# A nanobody interface with an Achromobacter immunity protein

The target is a contact-dependent growth inhibition system immunity protein from Achromobacter, possibly a single domain of it.

Target sequence: MKDKKFDALGQLLGCYFHQDWPEEFATEELALSAILKAEPKDYLLRAAMEIDAILAAEMNDDELKVFMVEVLGCYFDPTYSGERPAHWLTRVQVLLMSNSAQI

Starting nanobody, numbered sequentially along the chain: QVQLVESGGGLVQAGGSLRLSCAASRSIFTIAIMGWYRQAPGKQRELVADILNDGRLLYADSVKGRFTIARDNAKNTAYLQMNSLKPEDTAVYYCNAWDVGDDVTSLWGQGTQVTVSS

All structures and outcomes described here are computational predictions, and none has been confirmed by experiment.

## CDR2 and CDR3

Round 1 makes the substitution R56Y in the binder's CDR2, and the model finds the result much less likely to bind than the starting design. Arg56 forms a hydrogen bond with the target's Gln93, whereas with tyrosine the nanobody cannot be placed reliably. A rigid ring may be a poor substitute for a long, flexible hydrogen-bond donor.

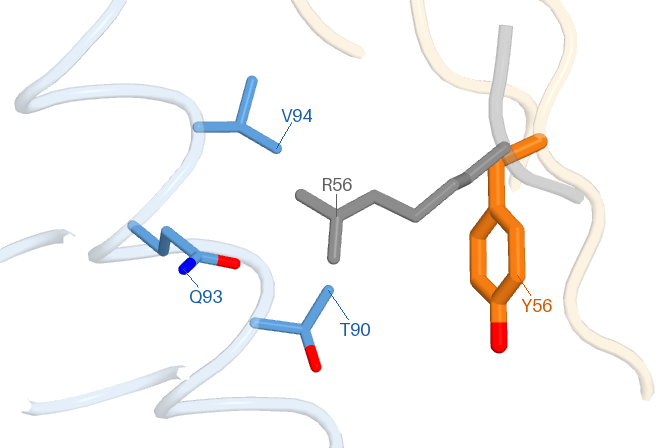
R56Y near target Thr90, Gln93 and Val94, with the old side chain in gray, the new one in orange and target residues in blue. Here and below, any dashes link polar atoms that lie close in one sampled model; the text follows the consensus of the predictions, so the two can differ.

Round 2 tries R56D, which also makes predicted binding far less likely. The model again settles on no dependable arrangement. Aspartate is short, reverses the charge and cannot donate a hydrogen bond, so it probably cannot replace arginine opposite the target's Gln93.

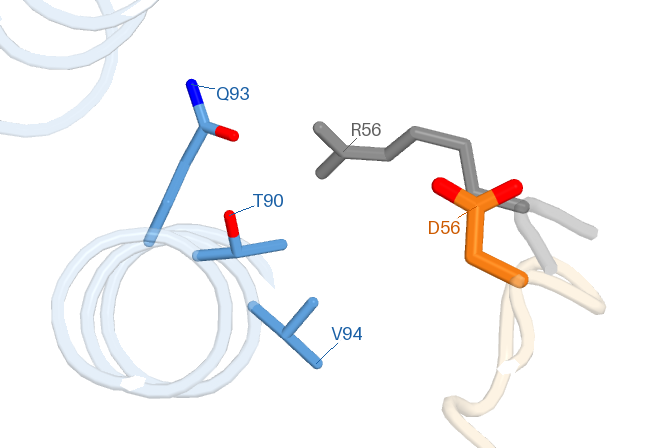
R56D with target Thr90, Gln93 and Val94.

With S106T in CDR3, round 3 leaves the modelled likelihood of binding about the same. Threonine rests against the target's Glu29 as serine does. Elsewhere, binder Leu47 meets target Glu83 and binder Asp50 forms a salt bridge with target Arg91. However, binder Trp98 leaves target Glu28 and Arg91, and binder Val104 loses its backbone hydrogen bond to target Ser33. These changes may offset one another, and serine stays.

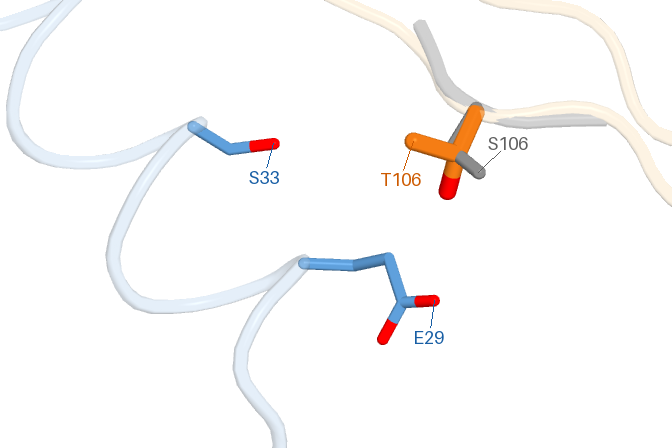
S106T with target Glu29 and Ser33, the old binder superimposed on the new pose.

Round 4 introduces D54N in CDR2, and the design is less likely to bind, by the model. Both side chains only graze the target's Val94, but the binder loses the bond from Arg56 to target Gln93 and the contact of Val100 with target Asn99. The aspartate's charge may help to organize the loop that carries Arg56.

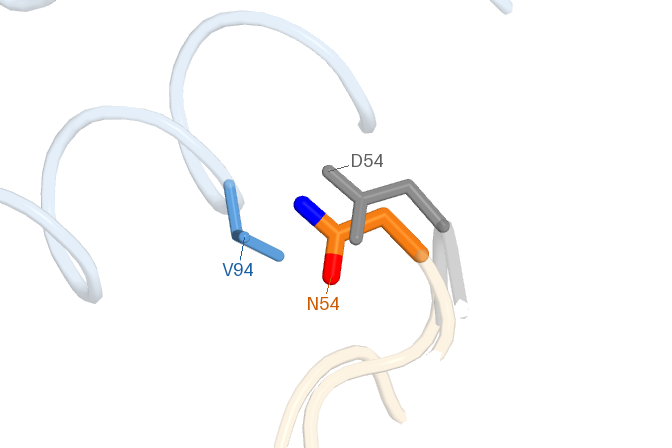
D54N beside target Val94.

In round 5, W98H in CDR3 sharply lowers the predicted chance of binding. The binder's Trp98 lies across the target's Glu28, Glu29, Leu32, Arg91 and Leu95, bridging separate helices. With histidine, no reliable complex emerges. Its smaller, more polar ring presumably cannot cover the leucines and the nonpolar stems of the charged residues around them.

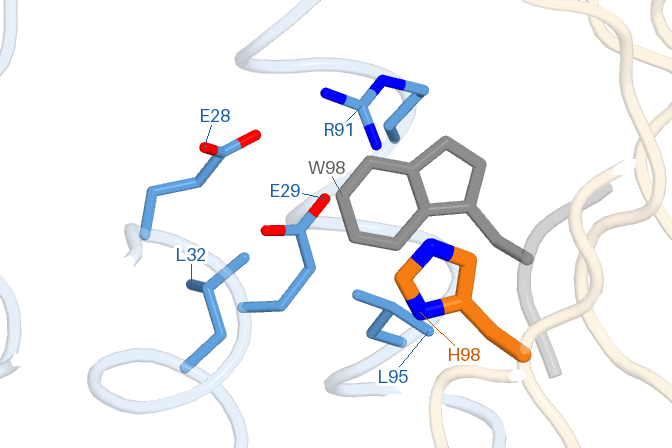
W98H among target Glu28, Glu29, Leu32, Arg91 and Leu95.

Round 6 returns to CDR2 with R56L, which the model rates less likely to bind. Leucine has no polar group to offer the target's Gln93 and finds no lasting partner of its own. The binder's Val100 also parts from target Asn99.

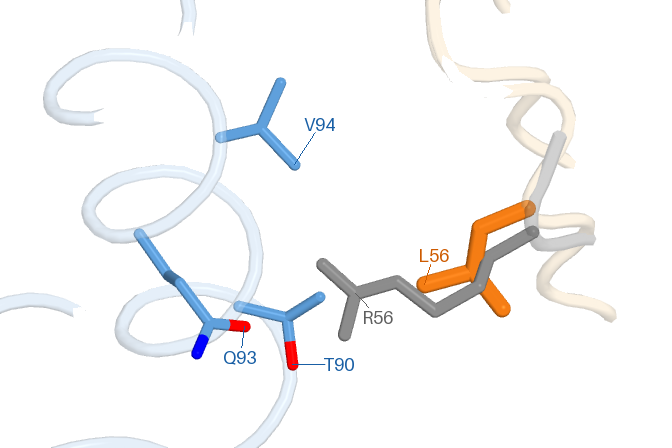
R56L with target Thr90, Gln93 and Val94.

R56T, in round 7, likewise reduces the predicted likelihood of binding. The bond to the target's Gln93 disappears and nothing consistent replaces it. Threonine can donate a hydrogen bond, so the result suggests that reach matters here as well as polarity.

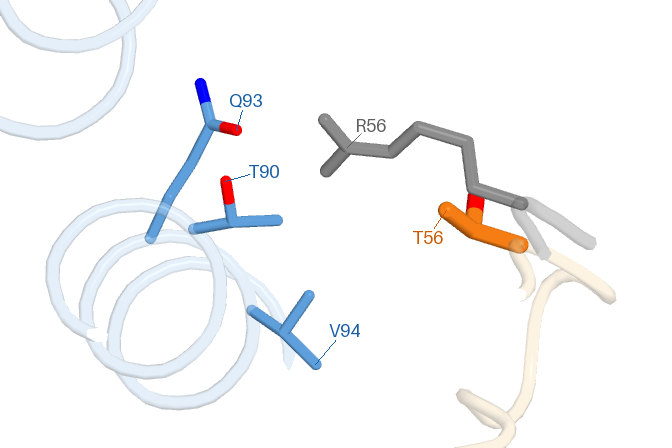
R56T with target Thr90, Gln93 and Val94.

Round 8 tests W98A in CDR3, and binding becomes much less likely in the model. Alanine removes the whole ring system that spans the target's Leu32 and Leu95, and the nanobody's placement becomes uncertain. Together with the histidine result, this points to a need for a broad hydrophobic surface.

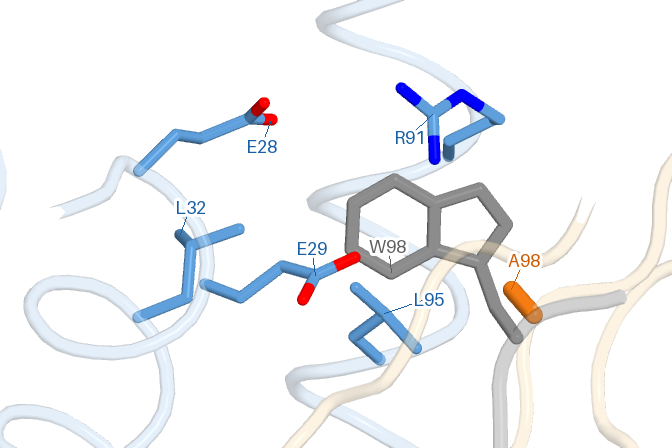
W98A among target Glu28, Glu29, Leu32, Arg91 and Leu95.

## CDR3 and CDR1

The CDR3 substitution D102S, in round 9, makes no real difference to the predicted chance of binding. Aspartate and serine each only brush the target's Lys37, so the negative charge appears to contribute little. The substitution is not kept.

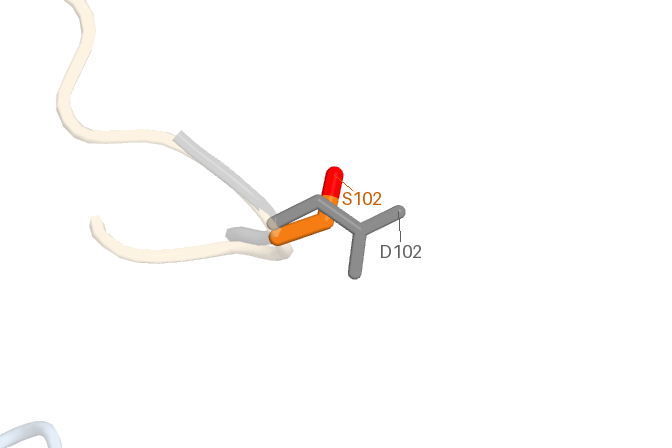
D102S, with no target residue close enough to be drawn.

Round 10 makes V100I in the same loop, giving a design about as likely to bind, by the model. Valine sits against the target's Asn99, and the slightly larger isoleucine also reaches target Ser98. There seems to be room for the added carbon but little reward from these polar neighbours. The starting nanobody remains the best design so far.

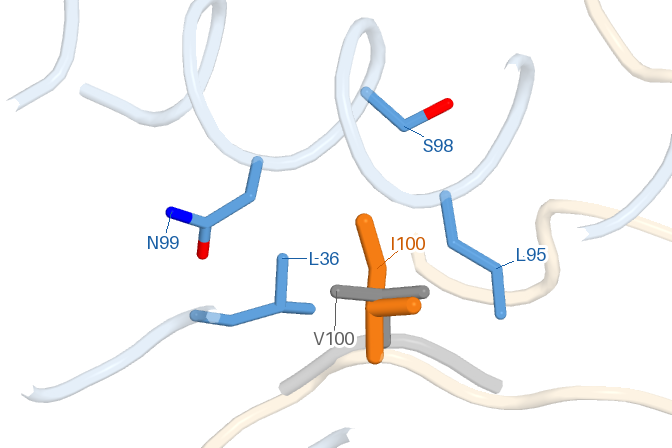
V100I with target Leu36, Leu95, Ser98 and Asn99.

Round 11 moves to CDR1 with F29I, and the model judges the design more likely to bind. Neither phenylalanine nor isoleucine stays in touch with the target, so the effect is presumably indirect, perhaps through the shape of the loop. Binder Leu47 gains target Glu83, and binder Asp50 settles against target Arg91 in a salt bridge. Meanwhile binder Trp98 leaves target Glu28 and Arg91, and binder Val100 leaves target Asn99. A similar exchange brings no benefit in round 3, so the salt bridge alone does not explain the gain. F29I is carried forward in the best design so far.

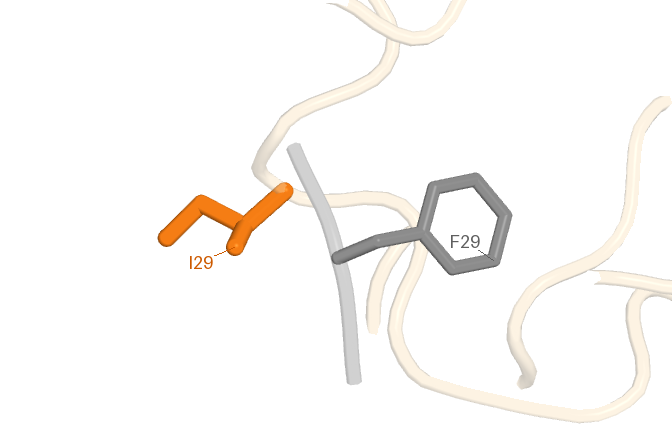
F29I, the old binder superimposed on the new pose, with no target residue close enough to be drawn.

Adding T105R in CDR3 in round 12 leaves the computed likelihood of binding essentially unchanged. Threonine has no regular target partner, and arginine only skims the target's Glu29 despite their opposite charges. The nanobody repositions, bringing its Trp98, Val100 and Val104 against target Arg91, Leu95 and Leu32, respectively. In exchange, its Ile33, Leu47 and Asp50 give up packing with target Leu95, Glu83 and Arg91. The trade appears even, and threonine is retained.

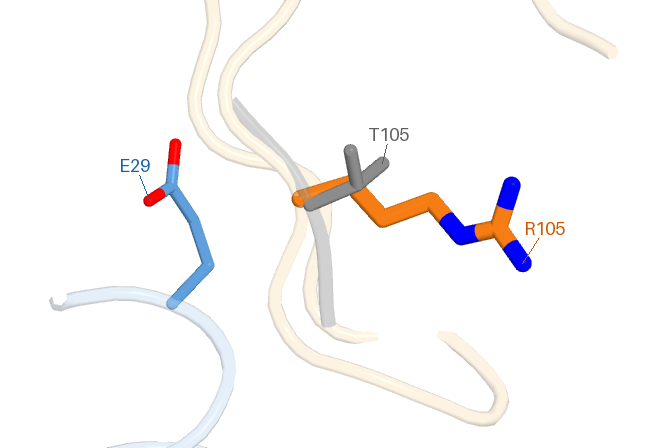
T105R near target Glu29, the old binder superimposed on the new pose.

Round 13 introduces I31F in CDR1, which makes binding more likely, by the model. Neither side chain makes a persistent contact with the target, and the only change at the interface is that binder Trp98 loses a contact with target Ser33. The contacts do not explain this outcome, although the ring might support the loop from within the nanobody. The best design so far now carries both F29I and I31F.

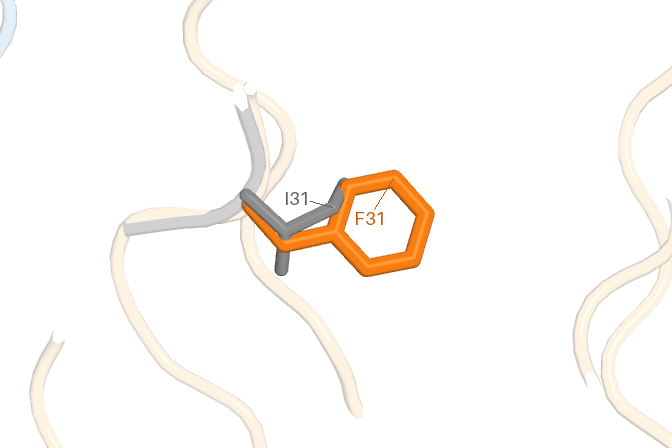
I31F, with no target residue close enough to be drawn.

## CDR2 and the target helix bearing Thr90

In round 14, L58E in CDR2 yields a design that the model considers far less likely to bind. Leucine lies against the target's His87 and Thr90, while glutamate keeps only His87. Binder Leu47 also reaches that histidine and binder Asp50 hydrogen-bonds to it, without making up the loss. Placing a charge where a nonpolar side chain covers the helix is probably costly, since it must shed water.

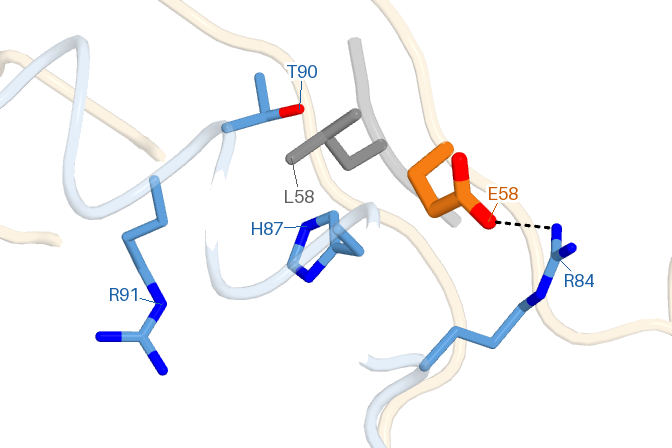
L58E with target Arg84, His87, Thr90 and Arg91.

Round 15 tries L58T, and the predicted chance of binding falls. Threonine too keeps the target's His87 and loses Thr90, perhaps because it is too short. The nanobody sits differently, with its Leu47 and Asp50 engaging target His87 and its Trp98 regaining target Arg91. Its Ile33 leaves target Leu95, and both Leu47 and Asp50 move away from target Glu83.

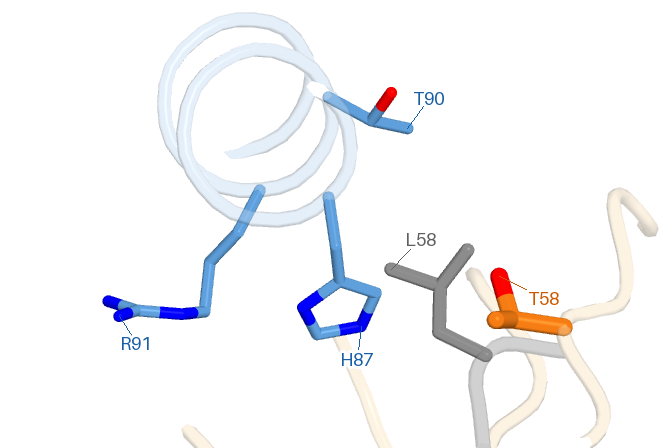
L58T with target His87, Thr90 and Arg91.

With L58N in round 16, the design is again less likely to bind in the model. Asparagine holds the target's His87 but not Thr90, and binder Val104 loses target Lys37. Since asparagine resembles leucine in shape, hydrophobic character appears to matter here. Every replacement forfeits Thr90, and the charged one fares worst.

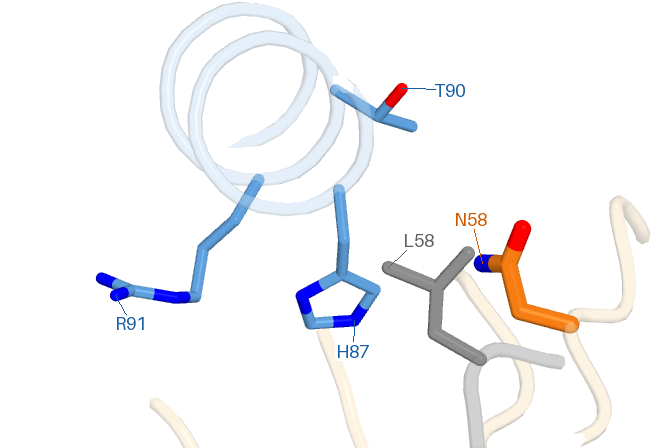
L58N with target His87, Thr90 and Arg91.

Round 17 makes the same exchange nearby, L52N, and the model rates binding less likely. Asparagine still touches the target's Val94, but an amide is probably a poorer partner than leucine for that nonpolar side chain. The nanobody also moves: its Ile33 trades target Leu95 for Val94, and its Leu47 and Asp50 turn from target Glu83 to His87.

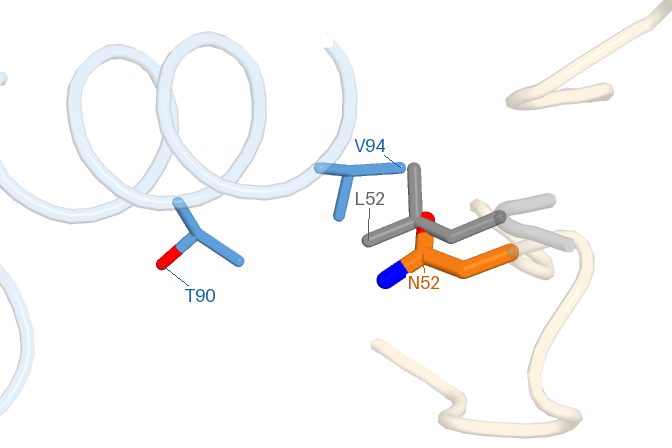
L52N with target Thr90 and Val94.

R56I, the substitution in round 18, lowers the modelled likelihood of binding. Isoleucine gives up the hydrogen bond to the target's Gln93 and leans on Thr90 instead. Binder Leu52 also reaches that threonine, and binder Leu47 gains target His87. The added packing does not seem to compensate for the arginine, whose bond to Gln93 is seen in none of its replacements.

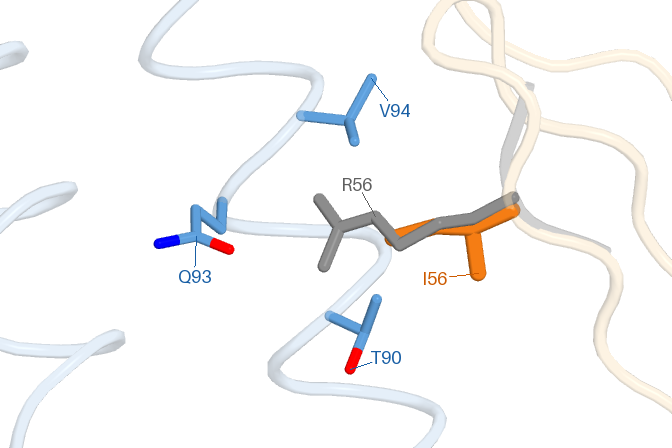
R56I with target Thr90, Gln93 and Val94.

Round 19 tests L52W, which is much less likely to bind, by the model. Tryptophan keeps leucine's contact with the target's Val94 and extends over Thr90 and Arg91. The binder's framework Gln44 gains backbone hydrogen bonds to target Thr79 and Tyr80 and touches Gly82. However, binder Ile33 loses target Leu95, and binder Leu47 and Asp50 withdraw from target Glu83. The large ring may disturb the neighbouring fit, which suggests that this position needs moderate size as well as hydrophobicity.

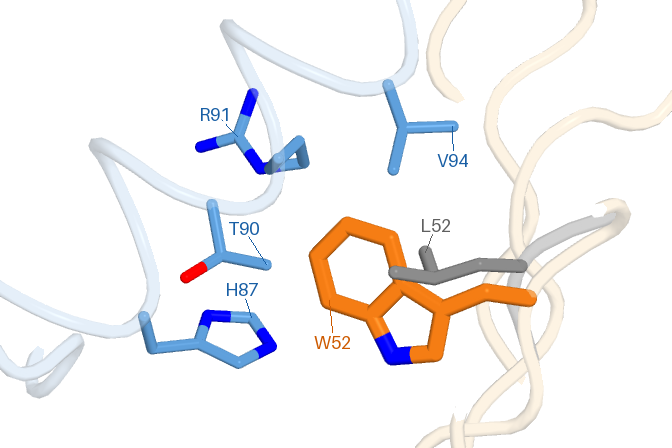
L52W with target His87, Thr90, Arg91 and Val94.

## The interface as a whole

The best design overall is that of round 13, which combines F29I and I31F. It is much more likely to bind than the starting nanobody, by the model, and its interface is predicted with confidence.

Final sequence: QVQLVESGGGLVQAGGSLRLSCAASRSIITFAIMGWYRQAPGKQRELVADILNDGRLLYADSVKGRFTIARDNAKNTAYLQMNSLKPEDTAVYYCNAWDVGDDVTSLWGQGTQVTVSS

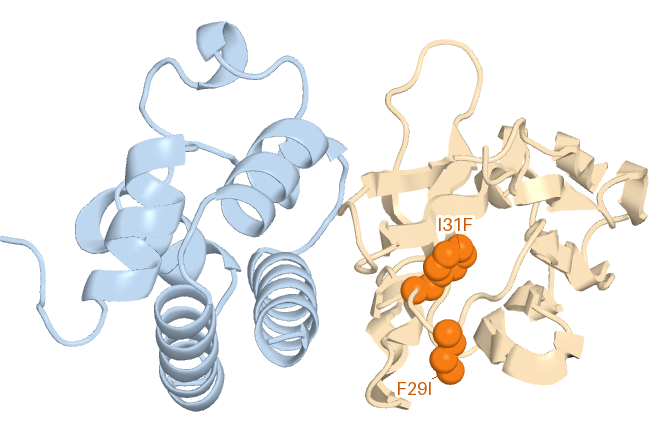
The final complex, with the target in pale blue, the binder in pale orange and the side chains that differ from the start as orange spheres.

The predictions favor a binder that covers the target's nonpolar helical surface and places polar groups along its edge. Binder position 98 calls for a large aromatic side chain, with tryptophan spanning target Glu29, Leu32 and Leu95. Positions 52 and 58 favor medium-sized hydrophobic residues, with leucine against target Val94 at the former and against His87 and Thr90 at the latter. Position 56 favors arginine's long reach to target Gln93, accompanied by aspartate at binder position 54.

The modelled interface also has binder Ile33 against target Arg91 and Leu95, Asp50 paired with target Arg91, Asn53 bonded to target Ser98, and Val104 against target Leu36 and Lys37, although these binder positions remain untested. Positions 100, 102, 105 and 106 tolerate the substitutions tried, without predicted benefit. In CDR1, the model prefers isoleucine at 29 and, alongside it, phenylalanine at 31, though neither directly engages the target.

The predictions argue against shrinking the binder's Trp98, replacing Arg56, neutralizing Asp54, making Leu52 polar or bulky, and making Leu58 polar or, above all, acidic. They also caution against pursuing extra contacts for their own sake, since both computed gains come from CDR1 side chains that make no lasting contact with the target.